# Reading an antibody interface on PH0637

An asparagine in an acidic helical stretch marks this site on UPF0111 protein PH0637 from Pyrococcus horikoshii. The binder is an antibody Fv. Every structure and binding outcome here is computed, and none is measured.

Target: MIKMQVWKKLFAKSPFKPLIRHAEVVVQTVETLEKALDSWARGDYENMKEYAKKVDDLEDIADKIKSELRDSITSKLLMPVQRTDILEYLHMQDKIADAAEDTAKWLLIKRNLDSIPNDIKDIILKMGKESIKAAKLVYEAIKQLDNVLESGFAEKEIKKEYKIIKQIEEVESKIDGLDSKLMEIVFTSELDWKDGLYILNIARTLSNISDKAKDTAERIRVLMNK

Starting Fv: VH: QVQLVQSGAEVKKPGASVKVSCETSGYTFTRYGISWVRQAPGHGLEWMGWISAYNGRTNYAQKLQGRVTMTTDTSTSTAYMELRSLRSDDTAVYYCARTSYEGNKYVRFDYWGQGTLVTVSS VL: DIQMTQSPSSVSASVGDRVTITCRASQGISSYLAWFQHKPGKAPKLLIYKASTLESGVPSRFSGSGSGTDFTLTISSLQPEDFATYYCQQYNTFPYTFGQGTRLEIK

The predicted pose of the binder on its target:
Amino acid sequence: MIKMQVWKKLFAKSPFKPLIRHAEVVVQTVETLEKALDSWARGDYENMKEYAKKVDDLEDIADKIKSELRDSITSKLLMPVQRTDILEYLHMQDKIADAAEDTAKWLLIKRNLDSIPNDIKDIILKMGKESIKAAKLVYEAIKQLDNVLESGFAEKEIKKEYKIIKQIEEVESKIDGLDSKLMEIVFTSELDWKDGLYILNIARTLSNISDKAKDTAERIRVLMNK
Amino acid sequence: QVQLVQSGAEVKKPGASVKVSCETSGYTFTRYGISWVRQAPGHGLEWMGWISAYNGRTNYAQKLQGRVTMTTDTSTSTAYMELRSLRSDDTAVYYCARTSYEGNKYVRFDYWGQGTLVTVSS
Amino acid sequence: DIQMTQSPSSVSASVGDRVTITCRASQGISSYLAWFQHKPGKAPKLLIYKASTLESGVPSRFSGSGSGTDFTLTISSLQPEDFATYYCQQYNTFPYTFGQGTRLEIK
Repeated sequence: MIKMQVWKKLFAKSPFKPLIRHAEVVVQTVETLEKALDSWARGDYENMKEYAKKVDDLEDIADKIKSELRDSITSKLLMPVQRTDILEYLHMQDKIADAAEDTAKWLLIKRNLDSIPNDIKDIILKMGKESIKAAKLVYEAIKQLDNVLESGFAEKEIKKEYKIIKQIEEVESKIDGLDSKLMEIVFTSELDWKDGLYILNIARTLSNISDKAKDTAERIRVLMNK
Repeated sequence: QVQLVQSGAEVKKPGASVKVSCETSGYTFTRYGISWVRQAPGHGLEWMGWISAYNGRTNYAQKLQGRVTMTTDTSTSTAYMELRSLRSDDTAVYYCARTSYEGNKYVRFDYWGQGTLVTVSS
Repeated sequence: DIQMTQSPSSVSASVGDRVTITCRASQGISSYLAWFQHKPGKAPKLLIYKASTLESGVPSRFSGSGSGTDFTLTISSLQPEDFATYYCQQYNTFPYTFGQGTRLEIK
């Protein structure tokens, strides 16, 4: 408590506010990807293409925010938190948006989806929904880290943080289960080999979203320890 | 209020063609597909193919590939099925059915036409 | 093409009986299975879709179960209007194939 009040007086604002701003754009990126996935599953190539373009634009915005933050951070601005820890967190959080853009690029490759079974489309859509949940939990986690700092590292606020981190791990585990189910269907069905590669690459990029969300959650633990 | 009304019964000779119409009403035609299903006397239901009213894409049963053409006319909300080079074993009742199209998680044949008897005899 | 195999080919039963019809897919179709009732001179009628979801207006004595490759239609208490031929259909992968049918007759 006293430590926090002295910190606020010495520094104009929380070192986590810029990371929260970046996380908002990352969430928007993944939410837009879900709209692209919905259009993709319906076979609406034109709307899917529009949403995929928006994913690319939002990822560019996230990358620009990252570059601005990296340029503005100096050694004397983040006394209670090391600059390298902030930059490593920012790097991991930005990779969530990168993975979303990778998914969007794969969606654009195939115009006609009649050869893709409905059960495969369902699993891909579920993976997308869980990926949004993971990104939103990352946003909640960085916001809660700000609360931990404001409280002077109160045990109650730390406990809330670990709960959010656990939820991110549970979502990542669920996506791993969906990916395993999808892999089994692809390799045990009469699906054309090119369609199989296409689907498995989409699944891999969706899994990367949750993997990077989990990696970002681990960086929150580092940020919280000091 | 959803309705599918098919053209009348037809009698054809082997080698001829038949074109069955399916006029729809009570829903937005371009948001759904139309499947064609037939039943020969003494036999079960056979899926013939599907057409999207949204973009005109088709998928035909392999048995009928090369002999069947499915089309739509969005100005009249009507689907058509043409079967060429008719044989006696094409004698059947032909049905059109509304189906969900492209990216649908639930494809239901929820509304059916009344059926069109096509008889092929020499 | 996914082959759909129904069992039995026919069933003789009385009003009030419980009847079970099975359907097996040649490969996994998840829950993308529908059941239809077909009476002579009528169009087929959708009873159940997505393996277990009852179509609006269909009596609750009809139920469906299963996923993957093995599926079941159950009529809990037969009524006079239930004597018909029943078909399963997969709609996971084109072509959307039907089973060969099960004829339900009065004993």

Numbering is sequential along each chain, without an antibody scheme. Binder residues are marked VH or VL, and unmarked residues belong to the target. The asparagine, Asn118, starts out held by VL Tyr32, VL Tyr91 and VL Asn92. Each step alters the best design so far, called the parent.

## The heavy-chain loops

VH Arg57 forms a salt bridge with Asp114 and a hydrogen bond with Asn112, VH Gly103 grazes Ala41 and Arg42, and VH Lys105 rests on Leu125. What happens with phenylalanine, valine and isoleucine in their respective places?

The modelled interaction gets weaker, so the parent stays. In a shifted pose, VH Phe57 lies against Arg111 and Asn112, VH Val103 meets Asp38, and VH Ile105 has no steady partner. VL Tyr32 loses its hydrogen bond to Asp122, and VH Arg31 approaches the similarly charged Arg42. Lost polar bonds and repulsion probably outweigh the new contacts.

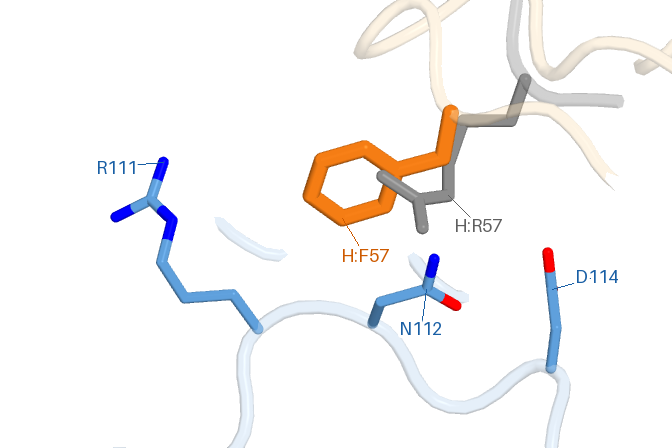
Phenylalanine (orange) in place of VH Arg57 (gray), with the target's Arg111, Asn112 and Asp114 in blue. Throughout, dashed lines are the polar contacts of just the one model drawn; the text goes by what most predictions agree on, which may be fewer bonds.

Suppose aspartate replaces VH Arg31 and VH Lys105, proline VH Gly103, glycine VH Asn104, and tryptophan VH Tyr106. Of these, only the lysine has a firm contact, with Leu125. How does the design fare?

It scores above the parent, and all five swaps carry forward. VH Trp106 settles against Ala41, Asn118, Lys121 and Asp122, hydrogen-bonding to the last. The VH Gly104 backbone also bonds to Asp122, while VH Pro103 takes over Leu125. A broad ring with a hydrogen-bond donor plausibly suits this patch, though no swap is tested alone.

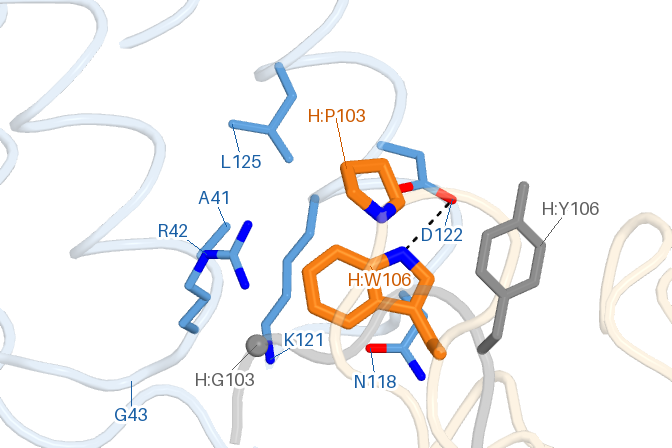
Tryptophan in place of VH Tyr106 and proline in place of VH Gly103, with Ala41, Asn118, Lys121, Asp122 and Leu125.

## Around Arg42 and Asp114

VH Glu102 forms a salt bridge with Arg42, and VH Pro103 covers Leu125. What about leucine in place of the glutamate and phenylalanine in place of the proline?

The result is slightly inferior by the score and is dropped. VH Leu102 only brushes Arg42, while VH Phe103 contacts Ala41 and Leu125. VH Gly104 loses its bond to Asp122, perhaps because proline helps shape the loop.

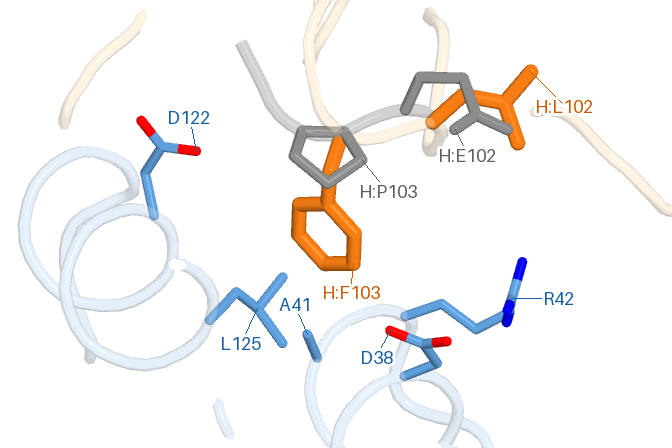
Phenylalanine in place of VH Pro103 and leucine in place of VH Glu102, with Ala41, Arg42 and Leu125.

What follows from glutamine in place of the salt-bridging VH Glu102, plus leucine in place of VH Val107, which skims Asn118?

Predicted binding is about level, and the parent stands. VH Gln102 leans on Arg42, VH Leu107 makes no lasting contact, and the Asp114 bonds from VH Arg57 and VH Asn59 disappear. Charge pairing with Arg42 seems dispensable.

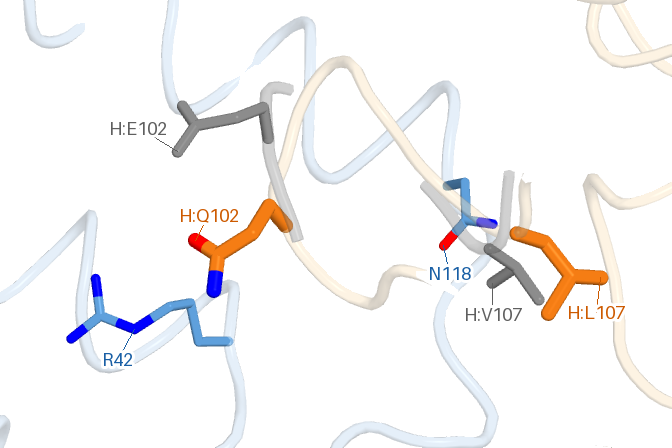
Glutamine in place of VH Glu102 and leucine in place of VH Val107, with Arg42 and Asn118.

Does it matter if leucine replaces VH Glu102, the partner of Arg42, while tyrosine replaces VH Gly33, which has no steady contact?

By the model, binding is about as likely, and neither swap stays. Both new side chains touch the target only lightly. VH Tyr101 gains a hydrogen bond to Lys121, possibly offsetting bonds lost by VH Gly104 and VL Ser30.

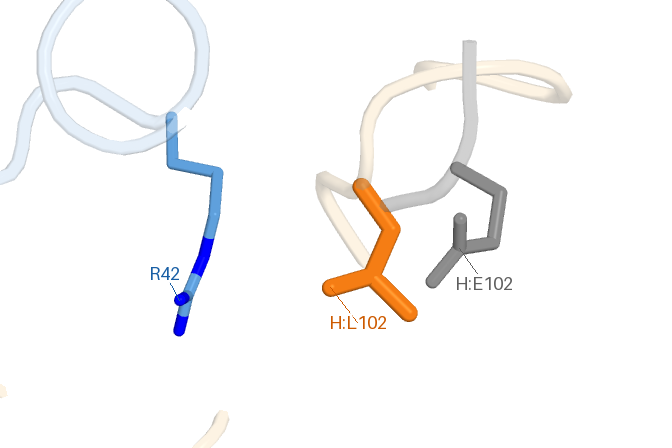
Leucine in place of VH Glu102, with Arg42.

The same leucine swap now comes with tyrosine in place of VL Phe94, which grazes Asp114. Asparagine replaces VH Asp105 and serine VL Gly28, both without steady contacts. Where does this land?

It lands slightly above the parent and succeeds it. VL Tyr94 sits more firmly against Asp114, the leucine brushes Arg42, and the other two remain unengaged. Tyrosine's polar ring tip may suit the aspartate, but this step cannot isolate that effect.

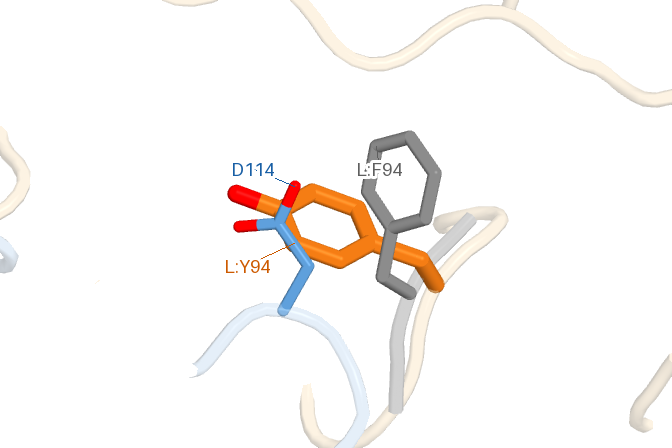
Tyrosine in place of VL Phe94, with Asp114.

## Pro117, Asp119 and the Asp44 loop

VL Ser30 hydrogen-bonds to Asp119, VL Thr93 skims Pro117, and VH Asn105 has no regular partner. What do asparagine, tyrosine and aspartate, respectively, do in their places?

The score hardly moves, leaving the parent in place. VL Asn30 touches Asp119 without the hydrogen bond, and VL Tyr93 lies against Pro117. A small loss and a small gain may cancel.

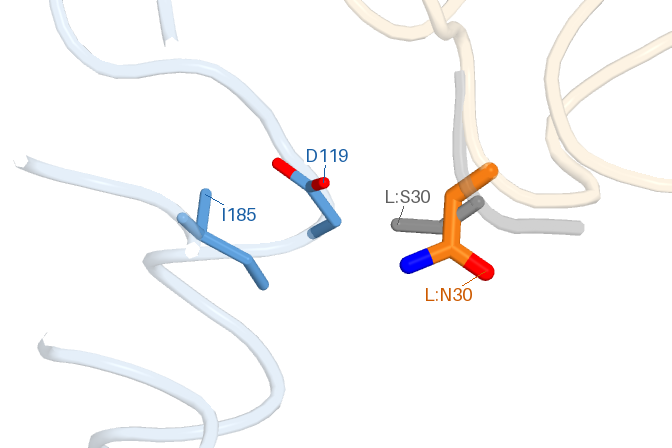
Asparagine in place of VL Ser30, with Asp119 and Ile185.

VH Tyr54 hydrogen-bonds to Asp44 and Asn47, as VL Ser30 does to Asp119. What comes of asparagine in place of that tyrosine and tyrosine in place of that serine?

This design is far less likely to bind, by the model, and is discarded. Its placement is too uncertain to read contacts from. A bulky ring might crowd Asp119, or the smaller VH residue might leave a gap; either or both could be responsible.

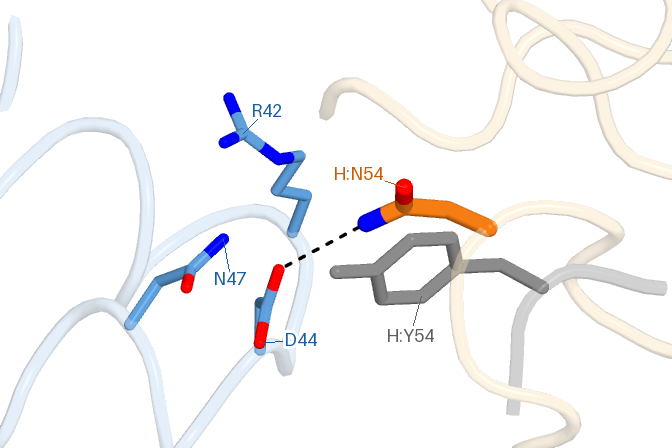
Asparagine in place of VH Tyr54, with Arg42, Asp44 and Asn47.

How about tryptophan in place of VL Thr93, at the fringe of Pro117, with aspartate in place of the unengaged VH Asn105?

The pair roughly ties with the parent and is set aside. VL Trp93 reaches Pro117, Ser189 and Leu191, while VH Pro103 comes away from Arg42. Broader contact here brings no evident net gain.

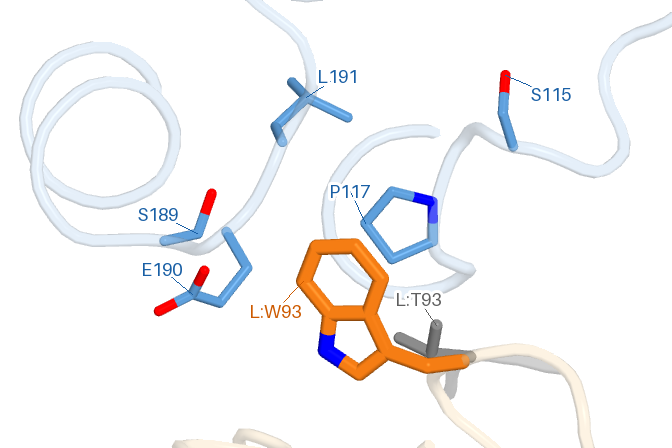
Tryptophan in place of VL Thr93, with Pro117, Ser189 and Leu191.

Take tryptophan in place of VH Tyr54, bonded to Asp44 and Asn47, and tyrosine in place of VL Thr93, near Pro117. Add aspartates in place of VH Asn105 and VL Ser31, neither in steady contact. What results?

The modelled interaction gets slightly stronger, making this the parent. VH Trp54 rests on Asp44 without either hydrogen bond, VL Tyr93 covers Pro117, and the aspartates find no partner. Aromatic packing on proline may help, but it brings no net gain in the earlier combinations, so the cause remains uncertain.

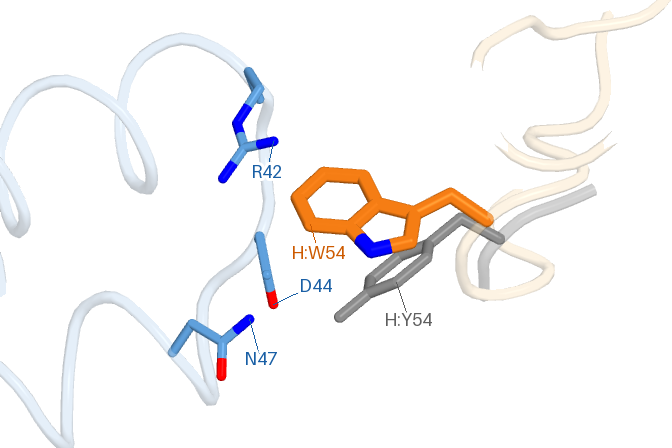
Tryptophan in place of VH Tyr54, with Arg42, Asp44 and Asn47.

## The edges of the site

VH Leu102 now lies against Arg42. What does lysine do in its place?

Predicted binding is essentially unchanged, and leucine stays. The lysine brings positive charge near Arg42 at no apparent cost, perhaps because both side chains are flexible and reach water.

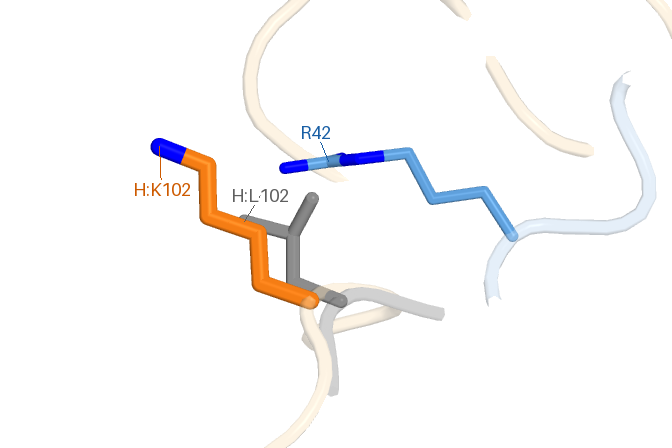
Lysine in place of VH Leu102, with Arg42.

What is the effect of arginine in place of VL Ser28, which has no stable contact?

It scores alongside the parent and is not retained. The arginine also lacks a partner, which probably explains the tie despite some repacking of VH Pro103 and VH Trp106.

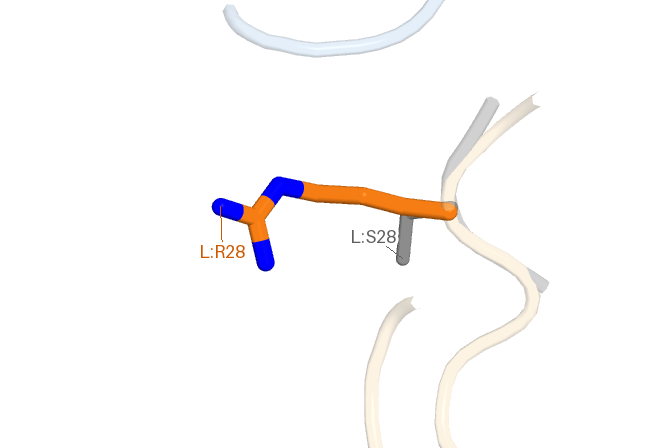
Arginine in place of VL Ser28, with no target residue near enough to draw.

That arginine swap is joined by tyrosine in place of VH Trp54, which rests on Asp44, and proline in place of the unengaged VH Arg108. How do the three compare with the parent?

They come out about even, so the parent holds. VH Tyr54 regains its bonds to Asp44 and Asn47, VL Arg28 grazes Thr188, and the proline finds no partner. Reduced packing by VH Pro103 and VH Trp106 may offset the bonds.

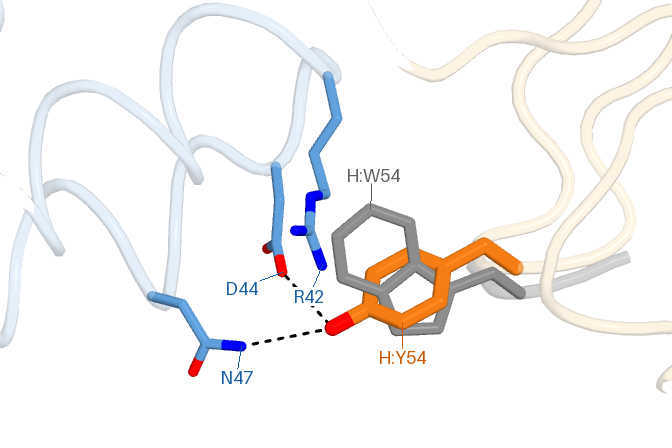
Tyrosine in place of VH Trp54, with Arg42, Asp44 and Asn47.

With VH Trp54 against Asp44 and VH Leu102 against Arg42, what if tyrosine and lysine take their respective places?

This pairing is slightly superior by the score and becomes the parent. Yet VH Tyr54 only skims Asp44, and VH Lys102 only skims Arg42. The contacts do not explain the gain.

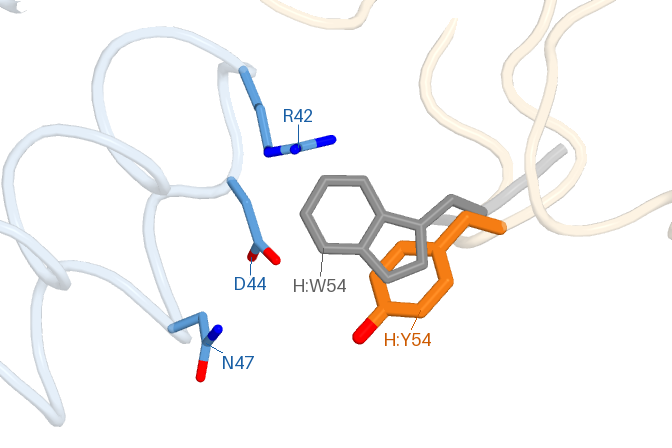
Tyrosine in place of VH Trp54, shown with Arg42, Asp44 and Asn47.

What about leucine in place of VH Lys102, lightly touching Arg42, together with arginine in place of the partnerless VL Ser28?

The modelled interaction stays much the same, and the parent is kept. The leucine brushes Arg42 and the arginine Thr188, contacts probably too slight to matter.

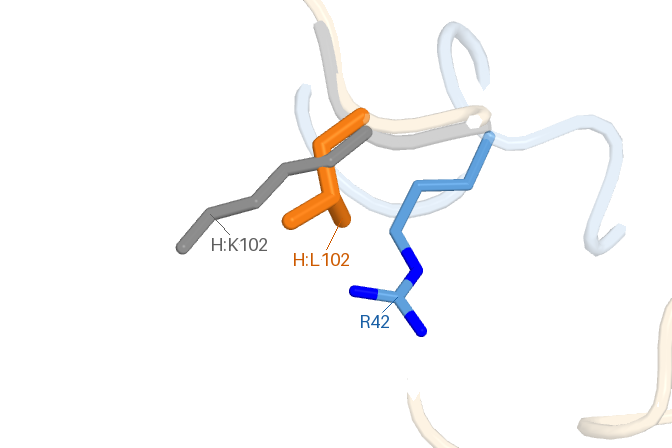
Leucine in place of VH Lys102, with Arg42.

## The whole interface

The best design is the parent carrying VH Tyr54 and VH Lys102, and its confidently predicted complex scores far above the start.

Its sequence: VH: QVQLVQSGAEVKKPGASVKVSCETSGYTFTDYGISWVRQAPGHGLEWMGWISAYNGRTNYAQKLQGRVTMTTDTSTSTAYMELRSLRSDDTAVYYCARTSYKPGDWVRFDYWGQGTLVTVSS VL: DIQMTQSPSSVSASVGDRVTITCRASQSISDYLAWFQHKPGKAPKLLIYKASTLESGVPSRFSGSGSGTDFTLTISSLQPEDFATYYCQQYNYYPYTFGQGTRLEIK

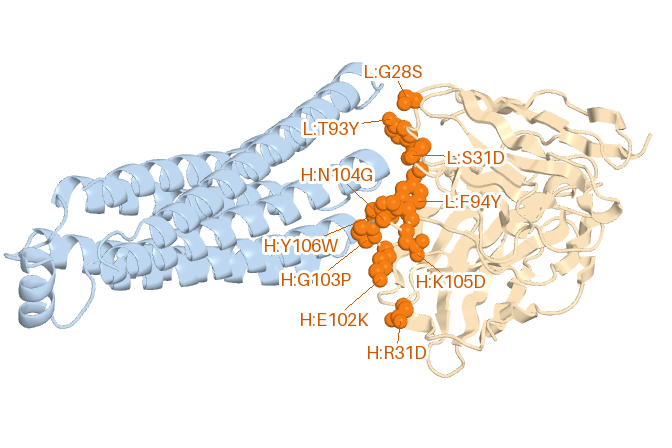
The final complex, with the target pale blue, the binder pale orange and side chains that differ from the start as orange spheres.

The predictions favor hydrogen-bond donors and aromatic rings around Asn118, Asp119 and Asp122. VL Tyr91 and VL Asn92 hold Asn118 through backbone bonds, while VL Ser30 and VL Asn92 bond to Asp119. Asp122 accepts bonds from VL Tyr32, VH Trp106 and the VH Gly104 backbone, with compact VH Pro103 covering Leu125 nearby. Asp114 is met by positive VH Arg57, polar VH Asn59 and VL Tyr94, and Pro117 by the ring of VL Tyr93.

The model tolerates varied side chains at VH 102 and VL 28. It disfavors the combinations that put phenylalanine at VH 57 or VH 103 and, most of all, asparagine at VH 54 together with a bulky tyrosine at VL 30.